Substitutions in a nanobody against a Methanoculleus DUF7669 protein

The starting design is a 126-residue nanobody that sits against helices and nearby loops of its target, a DUF7669 domain-containing protein from Methanoculleus. All structures and outcomes here are computed predictions, and no binding has been measured.

Target sequence: MVMVTHREILHAARLLVEITGNNEFTPEEIIVVLKCAGSSHPETDIRTEMRRCSVDSPKHHYTTYDYFEDIGRGRYRLIEKGL

Starting design: EVQLVESGGGLVQAGDSLRLSCTASGRTSSIYMTAWFRQAPGKEREFVSVIYWDDGDTDYADSVRGRFSISADSAKNTVYLQMNSLKPEDTAVYYCAVKLDDHLFIVGKPGSYDHWGQGTQVTVSS

Folding the sequences together gives this model.
């Protein structure tokens, strides 16, 4: 078994932004996209990994994946390295 | 338009090492990631390891972490899987697979990959 990766989440977010034309998304939207792609990862694991990709998260650690910014009300956007 | 050939499989004893090779030909410049999968008789194809060509990052299935190492030689268009401390449970046909673009994928799902090799048999006897 392999854990959900920051890359899977990043590319799901990029797809959402591309198809909606809006650089704003929720964890629920990411989860739907990943499930449609065949993911069987628990939703809690996906939510946790999204937080690790956010520059403002307490779970953001020393090896950074600075893809997202938390913009409030459960919403995120792609930033510099995520674009 | 991309073709993959695995080599290096064989019969070994528990505790031995083997190195598998996956050589790509054709339009190899578009390869985003290369993964190894394995399939034991009567089981589904399962993820083993992945390498990302853009930055050389790697990942592994829990069952092989610490024993297997994936690496690449871009000059030879070849990805290697170094398998150490082999166990009978590692017995399988090993396949390499590539994804050409960085579009949506699930690393552990075979359906995410665009091209596959024909496989090489690894048999580990007790």
């Amino acid at each position: 078994m392999v854990m959900v990766t920051h890359r899977e989440i990043l590319h799901a977010a990029r797809l959402l932004v591309e198809i909606t034309g809006n650089n704003e998304f929720t964890p629920e939207e990411i989860i739907v996209v990943l499930k449609c792609a065949g993911s069987s990862h628990p939703e809690t694991d996906i939510r946790t990994e999204m937080r690790r990709c956010s520059v403002d998260s307490p779970k953001h650690h020393y090896t950074t994946y600075d893809y997202f910014e938390d913009i409030g009300r459960g919403r995120y956007r792609l930033i510099e390295k995520g674009l | 338009e991309v073709q993959l050939v695995e080599s290096g499989g064989g019969l070994v004893q528990a505790g031995d090492s083997l190195r598998l090779s996956c050589t790509a030909s054709g339009r190899t410049s578009s390869i985003y990631m290369t993964a190894w999968f394995r399939q034991a008789p009567g089981k589904e194809r399962e993820f083993v390891s992945v390498i990302y060509w853009d930055d050389g990052d790697t990942d592994y299935a829990d069952s092989v972490r610490g024993r297997f190492s994936i690496s690449a030689d871009s000059a030879k268009n070849t990805v290697y899987l170094q398998m150490n401390s082999l166990k009978p449970e590692d017995t399988a046909v090993y396949y390499c697979a590539v994804k050409l673009d960085d579009h949506l994928f699930i690393v552990g799902k075979p359906g995410s990959y665009d091209h596959w090799g024909q496989g090489t048999q690894v048999t580990v006897s007790s």

Numbering runs sequentially along each chain and follows no antibody scheme. The binder's CDR3 loop covers target residues from R7 to L15 and from V33 to S39. CDR2 gathers around target R7, CDR1 reaches target R7 and H11, and the framework meets the target's N-terminus. Every substitution is in the binder, and each mutant is compared with the parent sequence, the best design so far.

What does D59E do to predicted affinity?

Result: It leaves it about unchanged. In CDR2, D59 grazes target V2 and T5, while the longer glutamate keeps the charge and grazes only T5. The contact is marginal either way, and D59 stays.

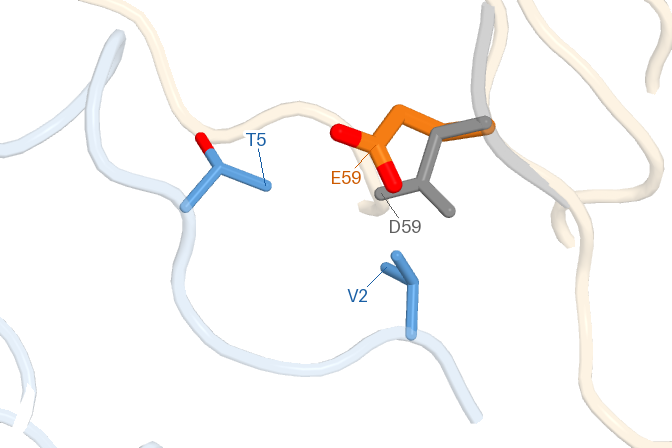
D59E near target V2 and T5, with the old side chain gray, the new one orange and target residues blue. Throughout, dashed lines are the polar contacts of just the one model drawn; a bond that most other predictions lack is treated as absent in the text.

Is L104Y predicted to improve on the parent sequence?

Result: No, it is a large step backward. L104 in CDR3 rests on a hydrophobic patch formed by target A12, L15, V33 and A37. The mutant cannot be placed reliably, so its contacts are unknown, but a bulky ring with a polar tip may fit this patch poorly.

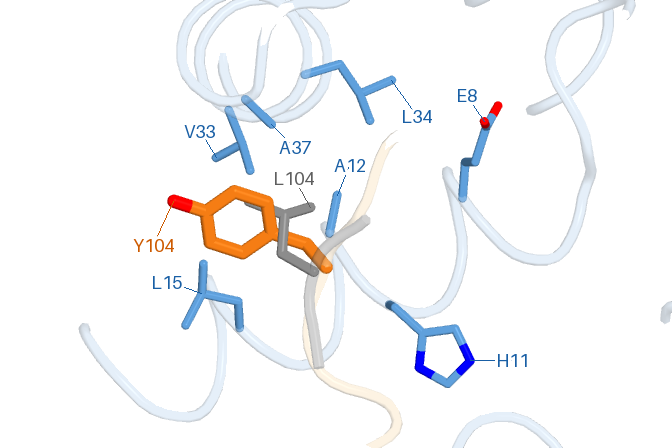
L104Y with target A12, L15, V33 and A37.

True or false: is D55G predicted to bind less tightly than the parent sequence?

Result: False; predicted binding is roughly equal. D55 in CDR2 forms a salt bridge with target R7, whereas glycine makes no lasting contact. Binder D54 also pairs with R7, which may make D55 dispensable. The substitution is not kept.

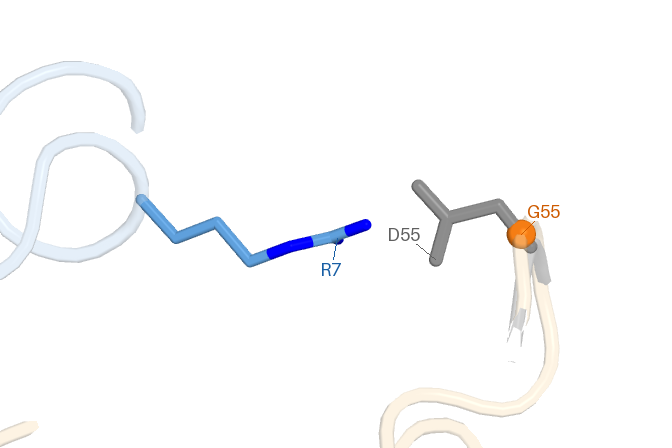
D55G beside target R7.

Is K109Y expected to enhance affinity, reduce it or be neutral?

Result: It enhances predicted affinity. K109 in CDR3 lies against target G38, and tyrosine covers both A37 and G38, plausibly because a flat ring suits these small residues. Elsewhere, binder I106 gains contact with target L34, while binder D62 loses its backbone hydrogen bond to target M1. K109Y joins the parent sequence.

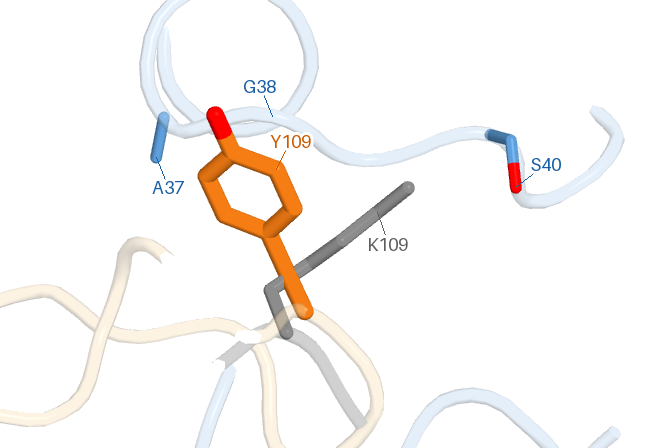
K109Y with target A37, G38 and S40.

How does the mutant combining D59E, D102A and F105H compare with the parent sequence?

Result: It is predicted to outperform it. E59 now settles against target T5. In CDR3, A102 only brushes target H11, giving up the packing and backbone hydrogen bond of D102. H105 keeps the phenylalanine's contacts with target R7 and E8 but not H11. Binder D62 regains its bond to target M1, and binder I106 adds target G38.

A smaller, polar ring may suit the charged R7 and E8, but no substitution can be credited individually. All three are carried forward.

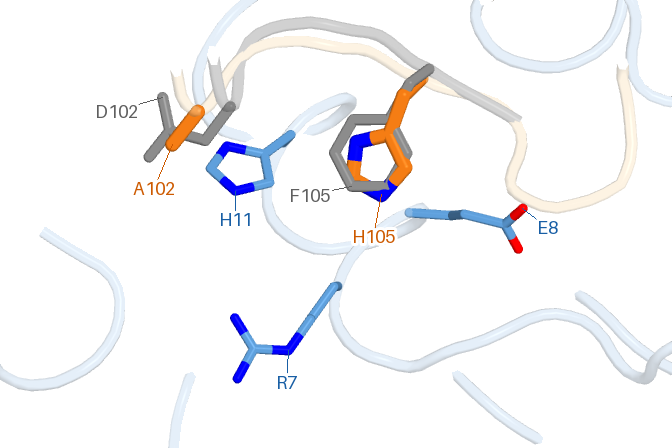
F105H and D102A with target R7, E8 and H11.

Are D54W, A102L and H105R together likely to make the binder stickier?

Result: No, it is predicted to be far less sticky, and no dependable binding arrangement emerges. The mutant removes the D54 salt bridge to target R7, enlarges the side chain beside target H11, and puts a positive charge where H105 meets target R7 and E8. Crowding or repulsion could be responsible, but the effects cannot be separated.

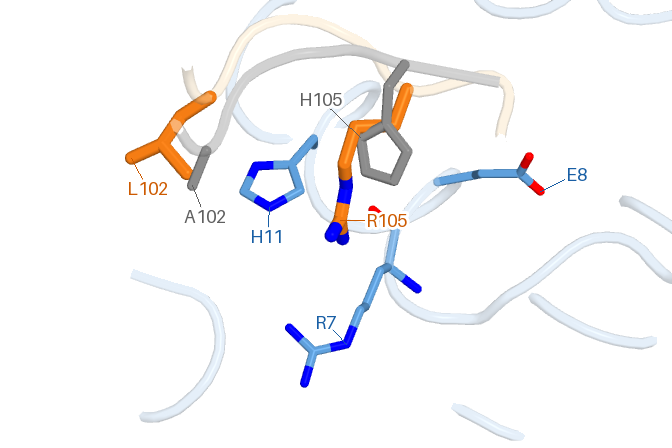
H105R and A102L laid onto the earlier design's pose, with target R7, E8 and H11.

What do L104F, V107G and G108E together do to predicted affinity?

Result: They lower it greatly, leaving the binder's placement uncertain. In the parent's CDR3, L104 occupies the hydrophobic patch, V107 lies against target E8 and makes a backbone hydrogen bond to it, and G108 skims target V2 and E8. Phenylalanine may crowd the patch, glycine may loosen the loop, and glutamate may repel E8.

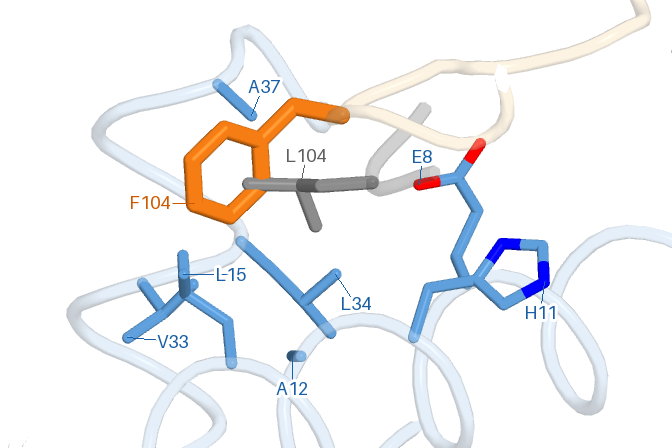
L104F with target A12, L15, V33 and A37.

Is D55G predicted to be an improvement on the current parent sequence?

Result: No, the two are roughly equal. The salt bridge to target R7 again disappears at no clear cost, supporting the idea that it is redundant. D55 stays.

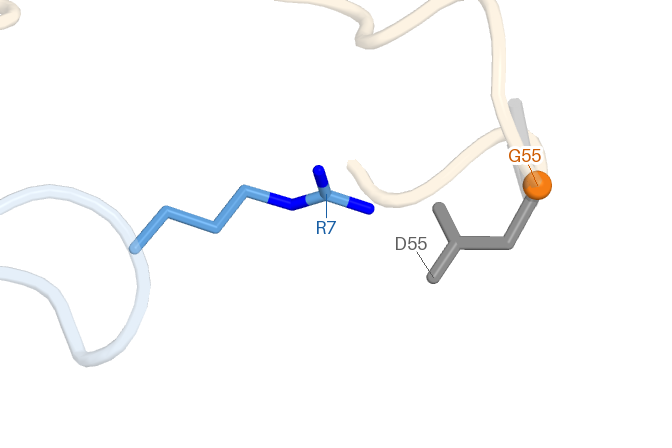
D55G next to target R7.

True or false: is the mutant with Y52F, A102D and I106S predicted to bind less tightly than the parent sequence?

Result: True, far less tightly, with no trustworthy modelled complex. Y52 in CDR2, which leans on target R7, loses its hydroxyl, and position 102 returns to aspartate near target H11. In CDR3, serine removes much of the nonpolar surface that I106 presents to target L34, A37, G38 and S39. That loss is a plausible cause, though this mutant does not isolate it.

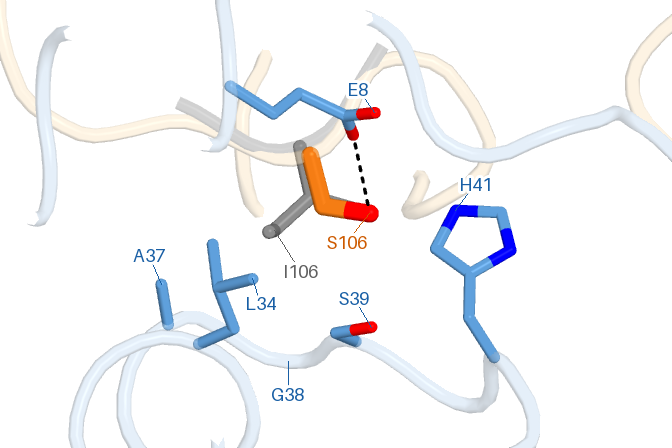
I106S with target L34, A37, G38 and S39.

Should Y52D be classed as affinity-enhancing, affinity-reducing or neutral?

Result: It is predicted to be strongly affinity-reducing. Aspartate might seem a natural partner for target R7, yet the mutant has no well-defined position on the target. The tyrosine ring probably offers the arginine a broad surface that a short acid cannot replace.

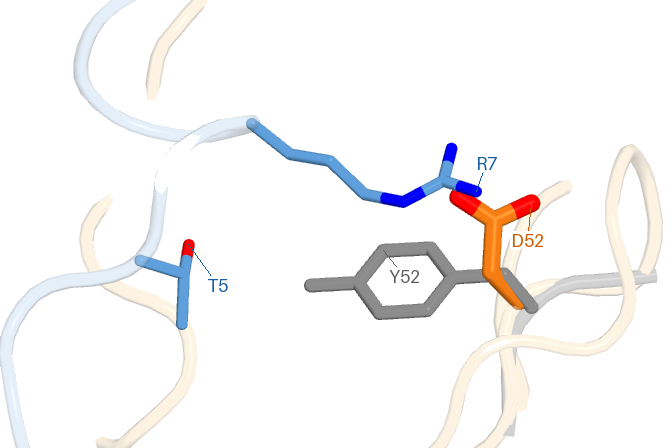
Y52D laid onto the earlier design's pose, with target T5 and R7.

How does D57W compare with the parent sequence in predicted affinity?

Result: It falls short. In the parent, D57 of CDR2 forms a salt bridge with target R7. Tryptophan lies against target T5 and H6 instead, while binder E59 loses its packing against T5 and binder H105 against target E8. The new contacts apparently do not repay these losses.

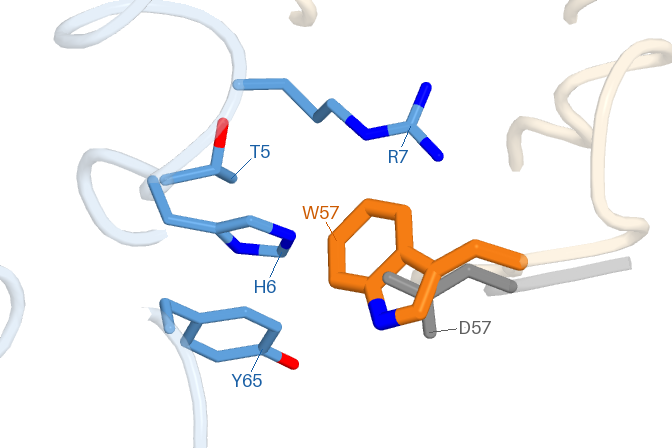
D57W with target T5, H6, R7 and Y65.

Is I106L likely to make the binder stickier?

Result: No, it is predicted to be much less sticky. Leucine keeps target A37, G38 and S39 but loses L34. Binder Y109 shifts from target G38 to S39 and gains hydrogen bonds to target S40. Since the two side chains are isomers, the branching of isoleucine seems to matter, perhaps for reaching L34 and seating the loop.

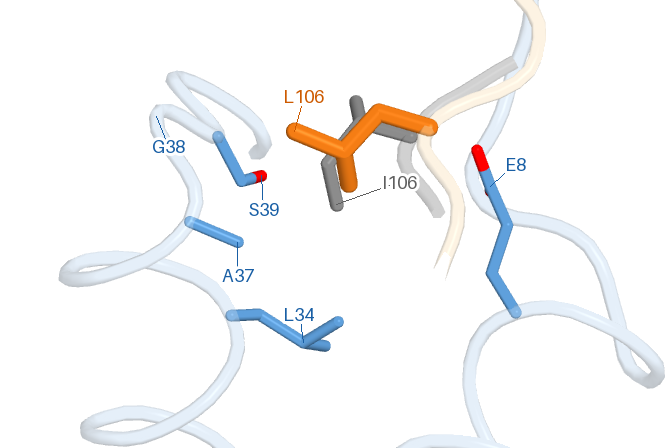
I106L with target L34, A37, G38 and S39.

What does L104M do to predicted affinity?

Result: It lowers it sharply. Methionine keeps all of leucine's partners and adds target L34. Binder A102 gains a backbone hydrogen bond to target H11, while binder H105 loses its packing against target E8. These contacts do not explain so large a drop, but together with the aromatic mutants, it suggests that the patch prefers leucine's shape.

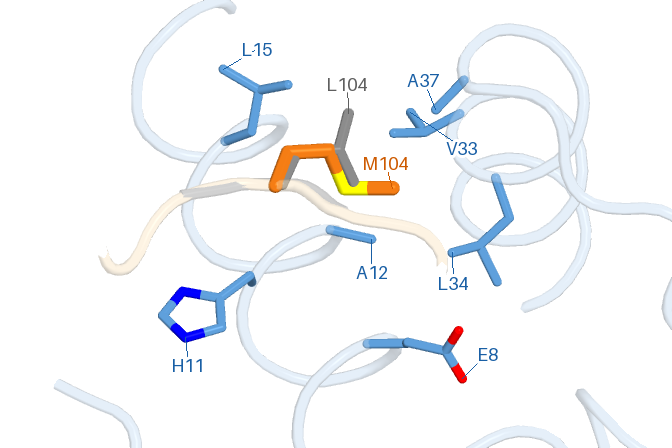
L104M with target A12, L15, V33, L34 and A37.

Is D57V predicted to improve on the parent sequence?

Result: No, it is a step backward. Valine makes only glancing contact with target R7 in place of the salt bridge, although binder A102 gains a backbone hydrogen bond to target H11. With both small and large uncharged replacements faring worse, the charge of D57 probably matters.

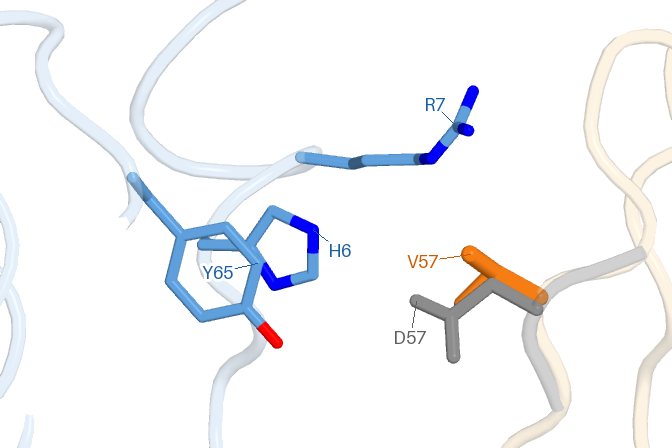
D57V with target H6, R7 and Y65.

True or false: is Y32N predicted to bind less tightly than the parent sequence?

Result: True, and by a wide margin. Y32 in CDR1 hydrogen-bonds to target R7 and H11. Asparagine is also polar but presumably too short, and it holds no consistent contact. A new backbone hydrogen bond between binder A102 and target H11 does not compensate.

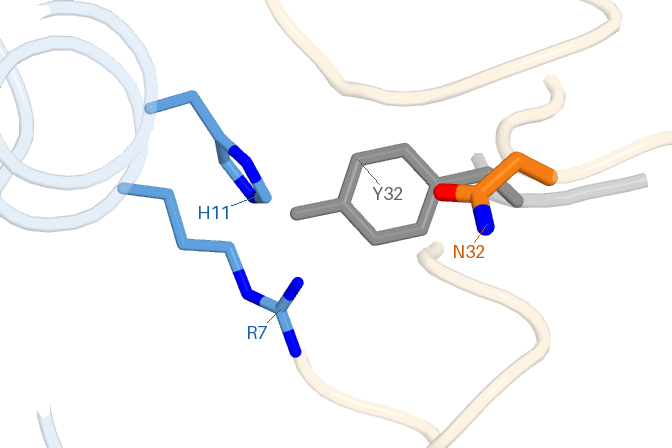
Y32N with target R7 and H11.

Is Y52R expected to enhance affinity, reduce it or be neutral?

Result: It greatly reduces predicted affinity, and the complex cannot be modelled with confidence. Arginine removes the ring that rests on target R7 and may repel that residue. Since either charge fares badly here, loss of the ring is the simplest shared explanation.

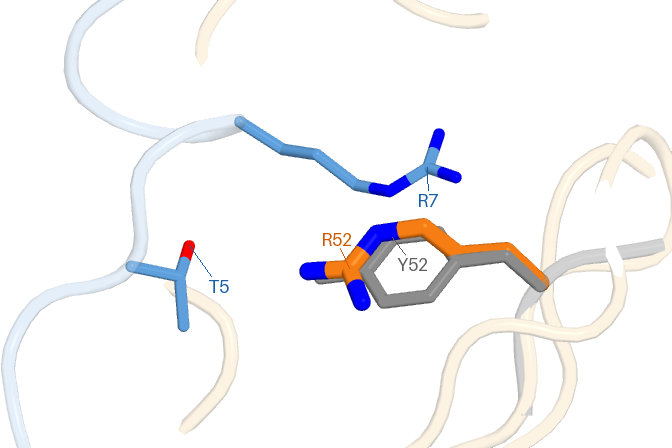
Y52R laid onto the earlier design's pose, with target T5 and R7.

How does H103S compare with the parent sequence in predicted affinity?

Result: It outperforms it and is kept. Histidine and serine at this CDR3 position both merely brush target H11, so the contacts do not explain the gain. A smaller side chain may let the loop settle more easily.

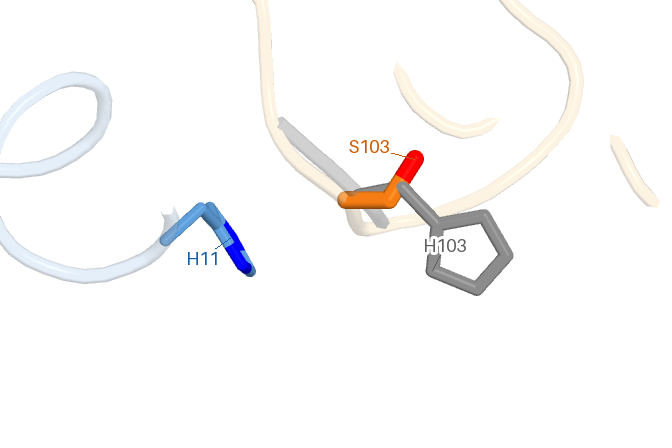
H103S beside target H11.

The best design overall carries D59E, D102A, H103S, F105H and K109Y. It is predicted to bind far better than the starting design, and its interface is modelled with confidence.

Final design: EVQLVESGGGLVQAGDSLRLSCTASGRTSSIYMTAWFRQAPGKEREFVSVIYWDDGDTEYADSVRGRFSISADSAKNTVYLQMNSLKPEDTAVYYCAVKLDASLHIVGYPGSYDHWGQGTQVTVSS

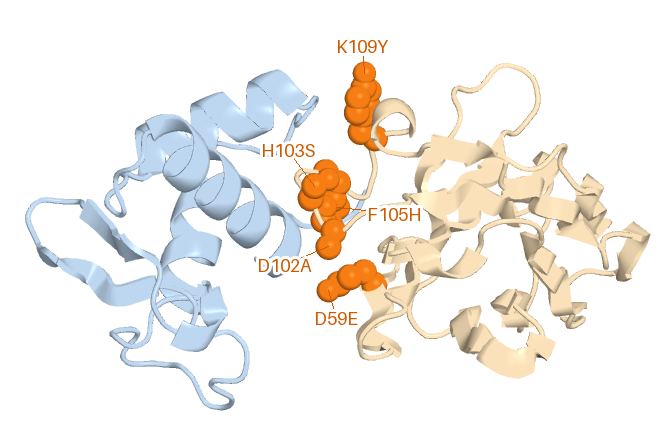
The final complex, with the target pale blue, the binder pale orange and side chains that differ from the start as orange spheres.

The predictions favor a binder that fits the target's hydrophobic patch closely and surrounds its R7. For the patch, they favor leucine at binder position 104 and isoleucine at 106, with tyrosine at 109 over target G38. Around R7, they favor the ring of binder Y52 and the negative charge of binder D57, with binder Y32 reaching target H11. Binder D55 appears dispensable. Binder D54, paired with R7, and V107, bonded to target E8, seem worth keeping, though neither is changed alone. Serine is favored at 103, and E59, A102 and H105 are favored as a set.

The predictions argue against reshaping positions 104 or 106 even conservatively, putting a charge at 52, shortening 32, or trading the acid at 57 for a hydrophobic side chain.